The target is receptor-like protein 12 isoform X1 from Rhizophora mucronata.

Target sequence: MEVLDLYWNNFQNNILLSLGEITSLRSLNLSSNNFKGSFPVEELKALEHLETLDVSSNDFSDPPKVQDFKSWKNLIILNLEGNVFNNNILPFVSTLTSLKTLNLGWNNLGASVSAIGIVIL

Starting nanobody, numbered sequentially along its chain: DVQLVESGGGLVQAGGSLGLSCAASGTISSIYKMGWYRQAPGKQREMVATSRSDDITDYADSAKGRFTISRDNAKNTVYLQMNSLKPEDTAVYYCNYFLLSRGHLVGRYWGQGTQVTVSS

Here is the predicted structure of the unmutated complex.
Amino acid sequence: MEVLDLYWNNFQNNILLSLGEITSLRSLNLSSNNFKGSFPVEELKALEHLETLDVSSNDFSDPPKVQDFKSWKNLIILNLEGNVFNNNILPFVSTLTSLKTLNLGWNNLGASVSAIGIVIL
Amino acid sequence: DVQLVESGGGLVQAGGSLGLSCAASGTISSIYKMGWYRQAPGKQREMVATSRSDDITDYADSAKGRFTISRDNAKNTVYLQMNSLKPEDTAVYYCNYFLLSRGHLVGRYWGQGTQVTVSS
């Protein structure tokens, strides 16, 4: 399984570890669910082939606790839109060396950054 | 645009109760979820309670059994009844209206916040 689309459901954090077991995934869409808390690096770090991750329209608020994240070397598109992140998510995003498109719109960022939305890297 | 105004915050003794309200005005035709979030000094903003358009509610573990979210759709207003308050509940409380149309984010609007202070 390389593509999993769980868009518009009522999932909560308890499924994230199980999703992390599908290591063949290249595209994962978790948009419009009830996820919350920390961005799920610990749960999903084994998804080494991931190219696209969409967690938009959830209630994620905290950066991952990992300081030296070195996975997701193929991640090109990350959508964080419509969550509760502040500026402290930015150091984590900077570790994603292949990232081309980042969406941070409709979060709790600083005034000038929160107005931008989509950022092409 | 949607404008949100929180009210009901204040100073209360530990074990006491407060009721918060959040009235919305403007273009509010596509409400998916309404909720209460809080931010204590030096901490991240966190979810406290949410109410979805299909009547599913969710609560933070710290709020379960003590807080109750409710809404009045005729007034476009969401409420948070907070009972058995603890000093750890001290924070600025924000309401948030989450607007989707056909699964796409139309907007996620925040109020200015109302201070809740619980003294020991």
């Amino acid at each position: 399984m390389e593509v999993l689309d769980l868009y518009w459901n009522n999932f909560q954090n308890n499924i994230l570890l199980s999703l992390g077991e599908i290591t063949s995934l290249r595209s994962l869409n978790l948009s419009s669910n009830n996820f919350k808390g920390s961005f799920p690096v610990e749960e999903l770090k084994a998804l080494e082939h991931l190219e696209t991750l969409d967690v938009s329209s959830n209630d994620f608020s905290d950066p991952p606790k990992v300081q030296d994240f070195k996975s997701w070397k193929n991640l090109i598109i990350l959508n964080l839109e419509g969550n509760v992140f502040n500026n402290n998510i930015l150091p984590f995003v900077s570790t994603l060396t292949s990232l081309k498109t980042l969406n941070l719109g409709w979060n709790n960022l600083g005034a000038s950054v929160s107005a931008i939305g989509i950022v092409i890297l | 645009d949607v404008q949100l105004v929180e009210s009901g915050g204040g100073l209360v003794q530990a074990g006491g109760s407060l009721g918060l309200s959040c009235a919305a005005s403007g273009t509010i035709s596509s409400i998916y979820k309404m909720g209460w979030y809080r931010q204590a000094p030096g901490k991240q903003r966190e979810m406290v309670a949410t109410s979805r358009s299909d009547d599913i509610t969710d609560y933070a573990d710290s709020a379960k059994g003590r807080f109750t979210i409710s809404r009045d759709n005729a007034k476009n207003t969401v409420y948070l009844q907070m009972n058995s308050l603890k000093p750890e509940d001290t924070a600025v409380y924000y309401c948030n209206y989450f607007l989707l149309s056909r699964g796409h984010l139309v907007g996620r609007y925040w109020g200015q916040g109302t201070q809740v202070t619980v003294s020991s």

Every structure and effect reported here is a computed prediction, not a measurement.

## R108→S

The binder's R108, in CDR3, forms a salt bridge with target D59, hydrogen-bonds to the backbone of N58 and G82, and lies against G82 and W106. With serine in its place, the mutant ranks far below the starting design, which remains the reference. The model cannot place the mutant reliably. Serine probably lacks the reach and charge to hold these target residues together.

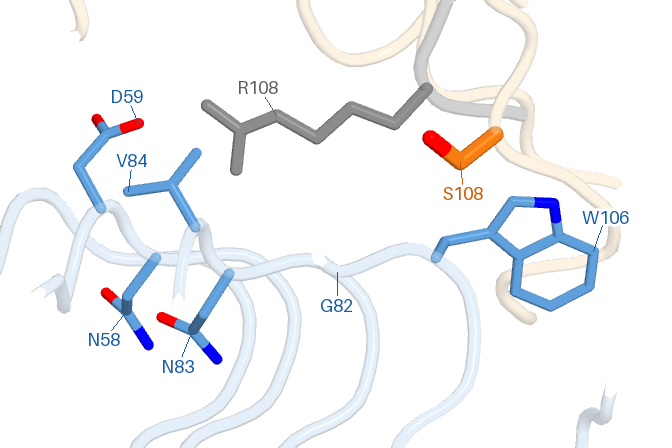
R108→S, with the old side chain gray, the new one orange, and target N58, D59, G82, N83, V84 and W106 blue. Only one of the repeated predictions is pictured each time, with dashes for its possible hydrogen bonds; the description keeps to bonds found in a majority of the models.

## Y32→D

Aspartate replaces Y32 of CDR1, which rests against target W8. The predicted effect is strongly negative, and no dependable binding arrangement emerges. A short, charged side chain is presumably a poor substitute for an aromatic ring beside tryptophan.

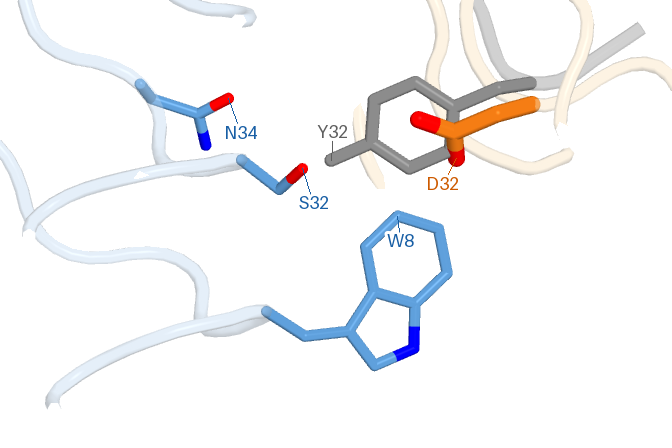
Y32→D near target W8, S32 and N34.

## F98→L

F98 of CDR3, which contacts target S57, becomes leucine. The mutant is predicted to bind better and becomes the reference. Leucine touches the same serine, so the contacts do not explain the gain, although a smaller hydrophobic side chain may fit more easily.

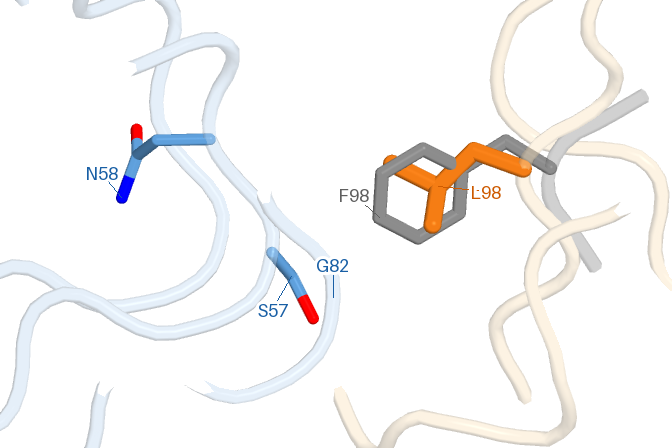
F98→L beside target S57, N58 and G82.

## G103→I

In the reference, the backbone of CDR3 residue G103 hydrogen-bonds to target S32. Isoleucine here makes the nanobody much less likely to bind, by the model. The new residue only grazes target Y7, the bond to S32 is gone, and binder Y37 loses its packing against target D59. A bulky, branched side chain may shift the way the loop sits.

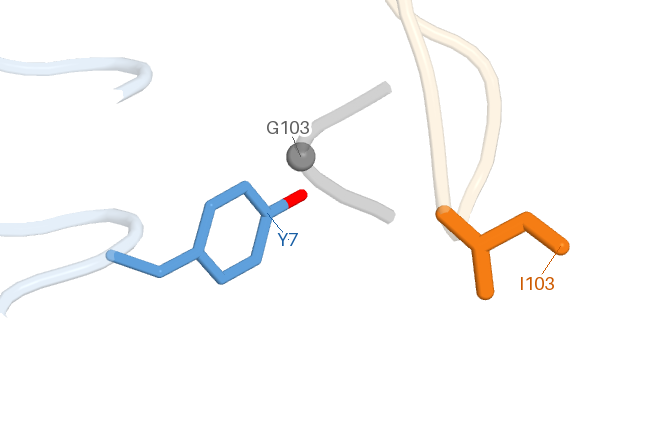
G103→I near target Y7, with the old binder laid onto the new pose.

## L105→P

L105 of CDR3 lies against target E81 and W106. Its mutation to proline ranks lower. Proline keeps E81 but trades W106 for G82, while binder Y32 gains a bond to the backbone of target S32 and binder R108 reaches target N83. These additions apparently do not make up for leucine's fit against the tryptophan.

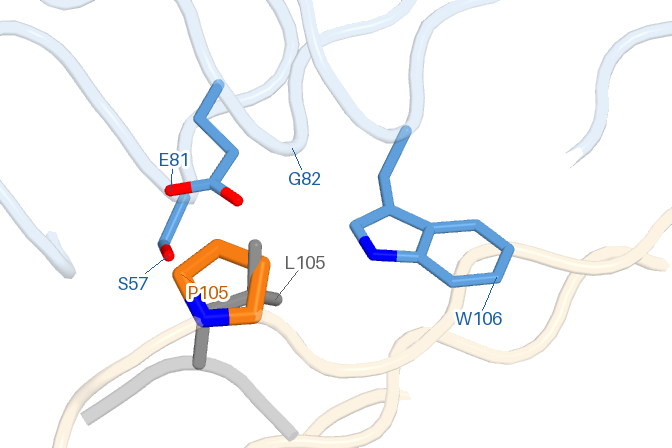
L105→P among target S57, E81, G82 and W106.

## Y109→N

Y109, also in CDR3, contacts target W106 and is changed to asparagine. The ranking is essentially unchanged, and the reference keeps its tyrosine. Asparagine makes no lasting contact with the target, while binder M47 gains one with target D59. This second contact with W106 thus seems dispensable.

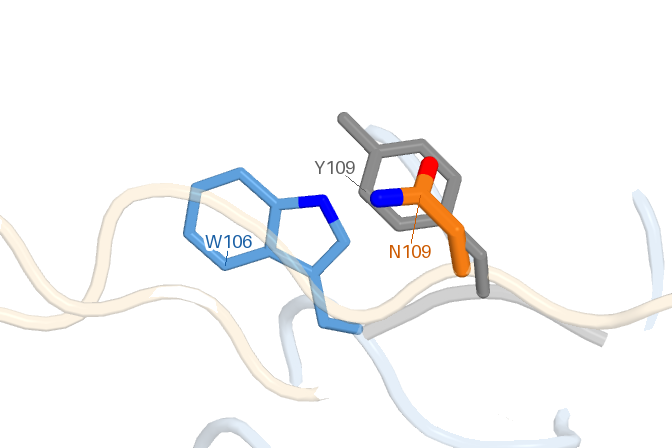
Y109→N beside target W106.

## L105→H

Histidine takes the place of binder L105, the leucine against target E81 and W106. The mutant is predicted to bind much worse. Histidine finds no stable partner, although binder Y32 gains packing and a hydrogen bond at target S32. The flat, polar ring probably cannot reproduce leucine's shape and hydrophobic surface.

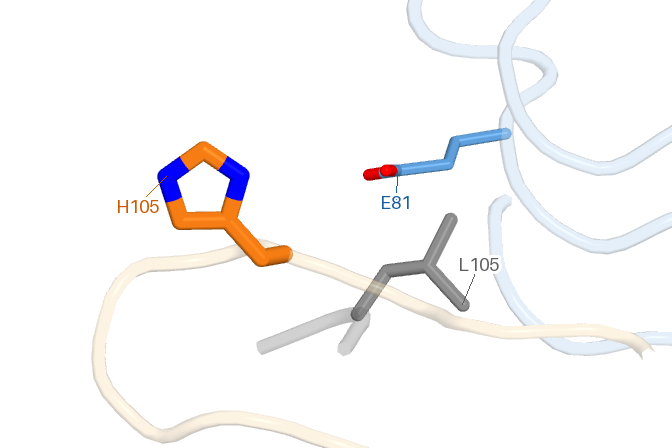
L105→H near target E81, with the old binder laid onto the new pose.

## D58→N

D58 of CDR2 forms a salt bridge with target K36, and asparagine removes its charge while keeping its size. The predicted effect is positive, and the mutation joins F98→L in the reference.

Binder N58 hydrogen-bonds to target Q12 and the backbone of N34, and also packs against N34. Target K36 now pairs with framework D61, and framework Q44 and M47 gain contacts with target S61 and D59, respectively. Some contacts lapse, including binder R52 with target N10 and binder L98 with target S57. The likely advantage is that an amide can both donate and accept hydrogen bonds along this polar loop, while another acid takes over the salt bridge.

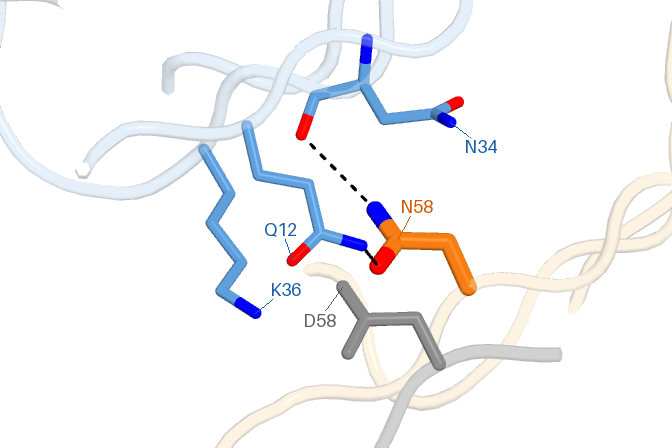
D58→N with target Q12, N34 and K36.

## K33→Y

Tyrosine replaces K33 of CDR1, a salt-bridge partner of target D59. By the model, this mutant is far less likely to bind, and its position on the target is uncertain. Loss of the charge pair is a plausible cause, though the ring's bulk may contribute.

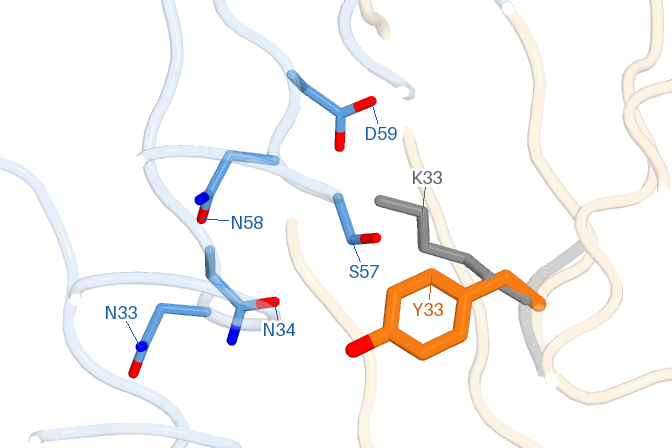
K33→Y laid onto the earlier design's pose, with target N33, N34, S57, N58 and D59.

## L105→N

Binder L105, still against target E81 and W106, becomes asparagine, which is similar in size but polar. The mutant ranks far lower. Asparagine keeps E81 and hydrogen-bonds to target S57, but leaves W106. Among other shifts, the bridge between binder D61 and target K36 breaks. A new hydrogen bond appears to be poor compensation for well-fitted nonpolar packing.

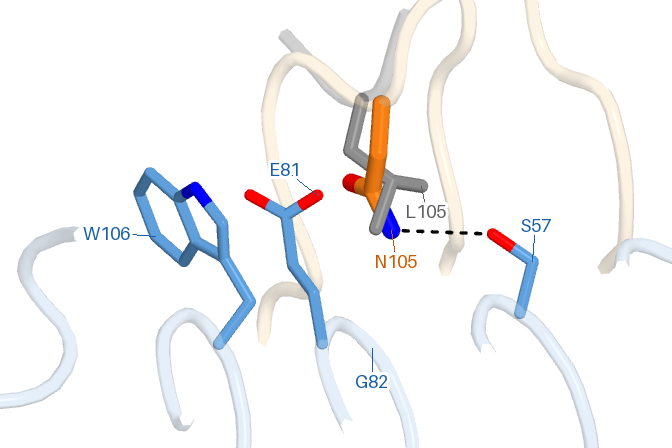
L105→N among target S57, E81, G82 and W106.

## G103→P

Binder G103 makes only glancing contact with target Y7 in the current reference. With proline there, the predicted effect is neutral, and the mutation is not kept. Proline likewise just brushes Y7. Elsewhere, gains such as binder R102 against Y7 may offset losses such as binder D61 with target K36. Glycine is therefore not essential, and proline's compact ring may suit the loop better than isoleucine, though the two are tested in different references.

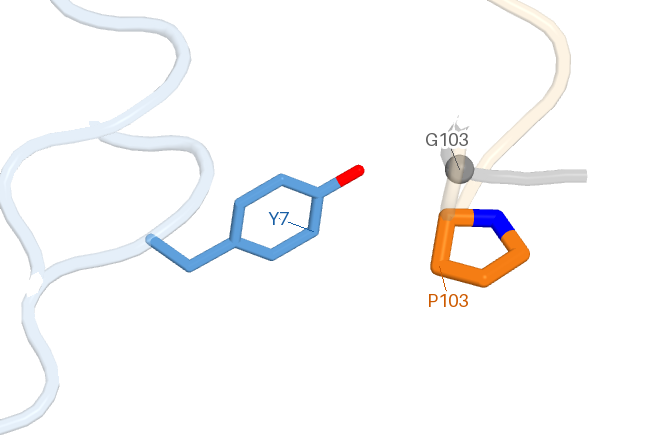
G103→P near target Y7.

## I56→N

I56 of CDR2 rests against target N10. Changed to asparagine, it gives a mutant predicted to bind better, which becomes the reference. Binder N56 preserves the packing and adds hydrogen bonds to target N10 and N34. Binder Y32, R52 and the L105 backbone also gain bonds to target S32, N10 and W106, respectively, while binder L100 leaves target W8. An amide probably complements this asparagine-rich patch better than a hydrocarbon does.

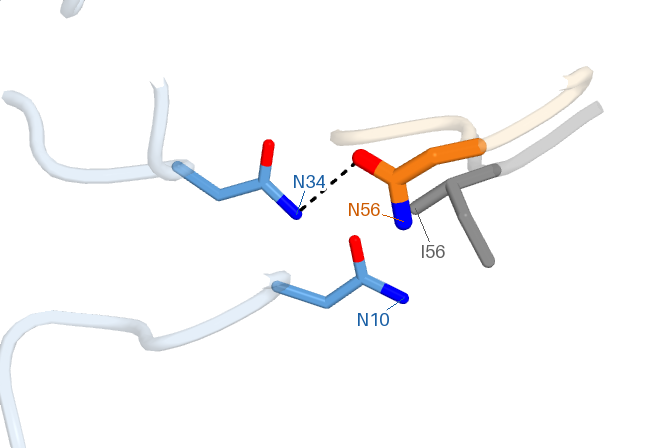
I56→N with target N10 and N34.

## L105→F

Binder L105 now touches target E81 and W106 and bonds to the latter through its backbone. Phenylalanine, larger but still hydrophobic, has a strongly negative predicted effect. The ring contacts E81, G82 and W106, but the backbone bond is absent, and binder Q44 loses its bonds to target S61 and D62. Despite some new packing elsewhere, the extra bulk may displace the binder, suggesting that shape matters here as well as hydrophobicity.

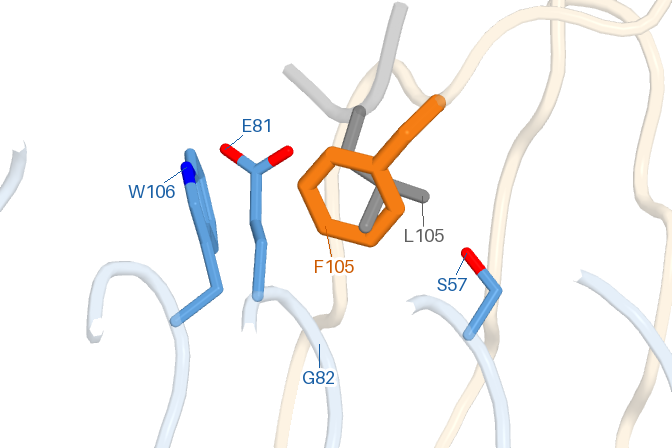
L105→F among target S57, E81, G82 and W106.

## Y109→W

Tryptophan replaces binder Y109, which has no persistent target contact in this reference. The mutant ranks about level and is not adopted. Tryptophan also finds no partner, and the bonds from binder Q44 to target D62 and from binder L105 to target W106 drop out. The position's tolerance probably reflects how little it engages the target.

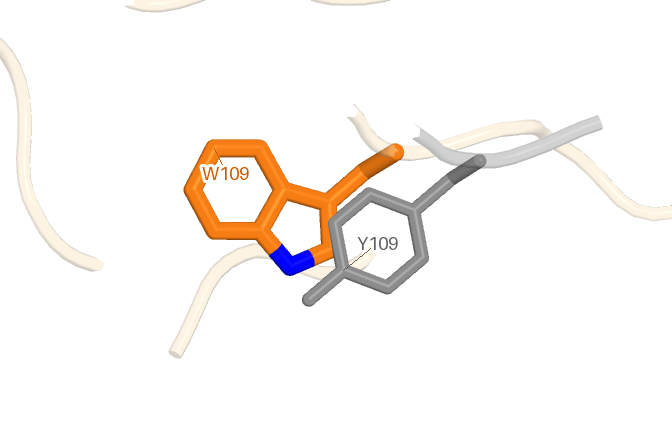
Y109→W, with no target residue close enough to be drawn.

## Y59→L

Y59 of CDR2 hydrogen-bonds to target K36 through its backbone. The leucine mutant is predicted to bind about as well, so the reference stands. The bond persists, as expected of a main-chain contact, and binder L100 returns to target W8.

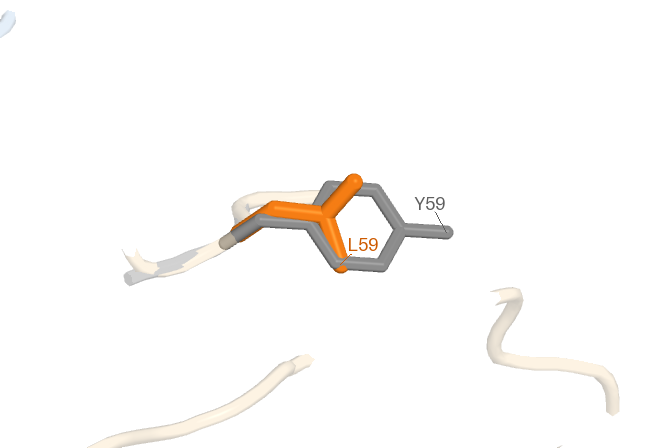
Y59→L, with no target residue near enough to appear.

## R108→L

Binder R108 now lies against target W106 and hydrogen-bonds to the backbone of N83 and W106. Mutation to leucine ranks far lower and yields no reliable model of the complex. Together with the serine mutant, this suggests that the site needs arginine's long reach and charged, hydrogen-bonding tip.

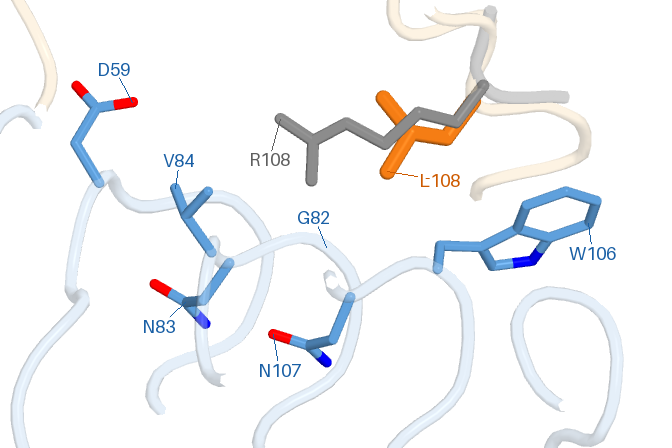
R108→L with target D59, G82, N83, V84, W106 and N107.

## The final design

The best design carries F98→L, D58→N and I56→N. It ranks far above the starting nanobody, and its interface is predicted with confidence.

Final sequence: DVQLVESGGGLVQAGGSLGLSCAASGTISSIYKMGWYRQAPGKQREMVATSRSDDNTNYADSAKGRFTISRDNAKNTVYLQMNSLKPEDTAVYYCNYLLLSRGHLVGRYWGQGTQVTVSS

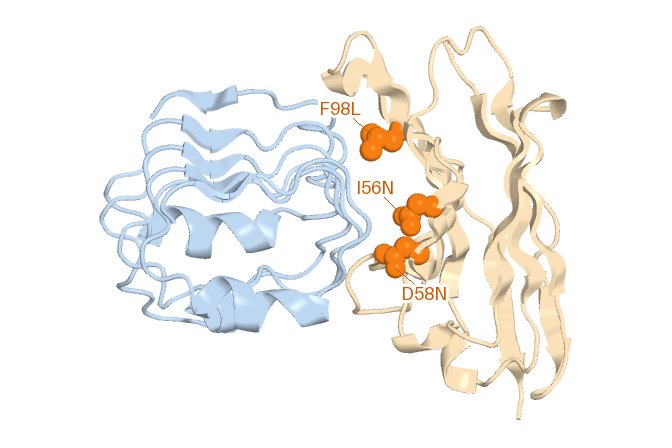
The final complex, with the target pale blue, the binder pale orange, and the side chains that differ from the start as orange spheres.

## What the target asks of a binder

The predictions favor a binder that covers two target tryptophans and satisfies the polar loops around them. Aromatic Y32 of the binder meets target W8, and binder L105 and R108 meet target W106. Binder K33 supplies a positive charge for target D59, and binder D61 a negative one for target K36. Framework Y37, R45 and W110 surround target V84, although no mutant tests them.

Neutral amides are favored at binder positions 56 and 58, where they bond to target N10, Q12 and N34, and leucine is preferred to phenylalanine at 98. Binder positions 59 and 109 tolerate the substitutions tried, without benefit.

The predictions argue against removing the binder's basic side chains at 33 and 108, or placing aspartate at 32 or isoleucine at 103. At 105 they favor keeping leucine, which outranks proline, histidine, asparagine and phenylalanine alike.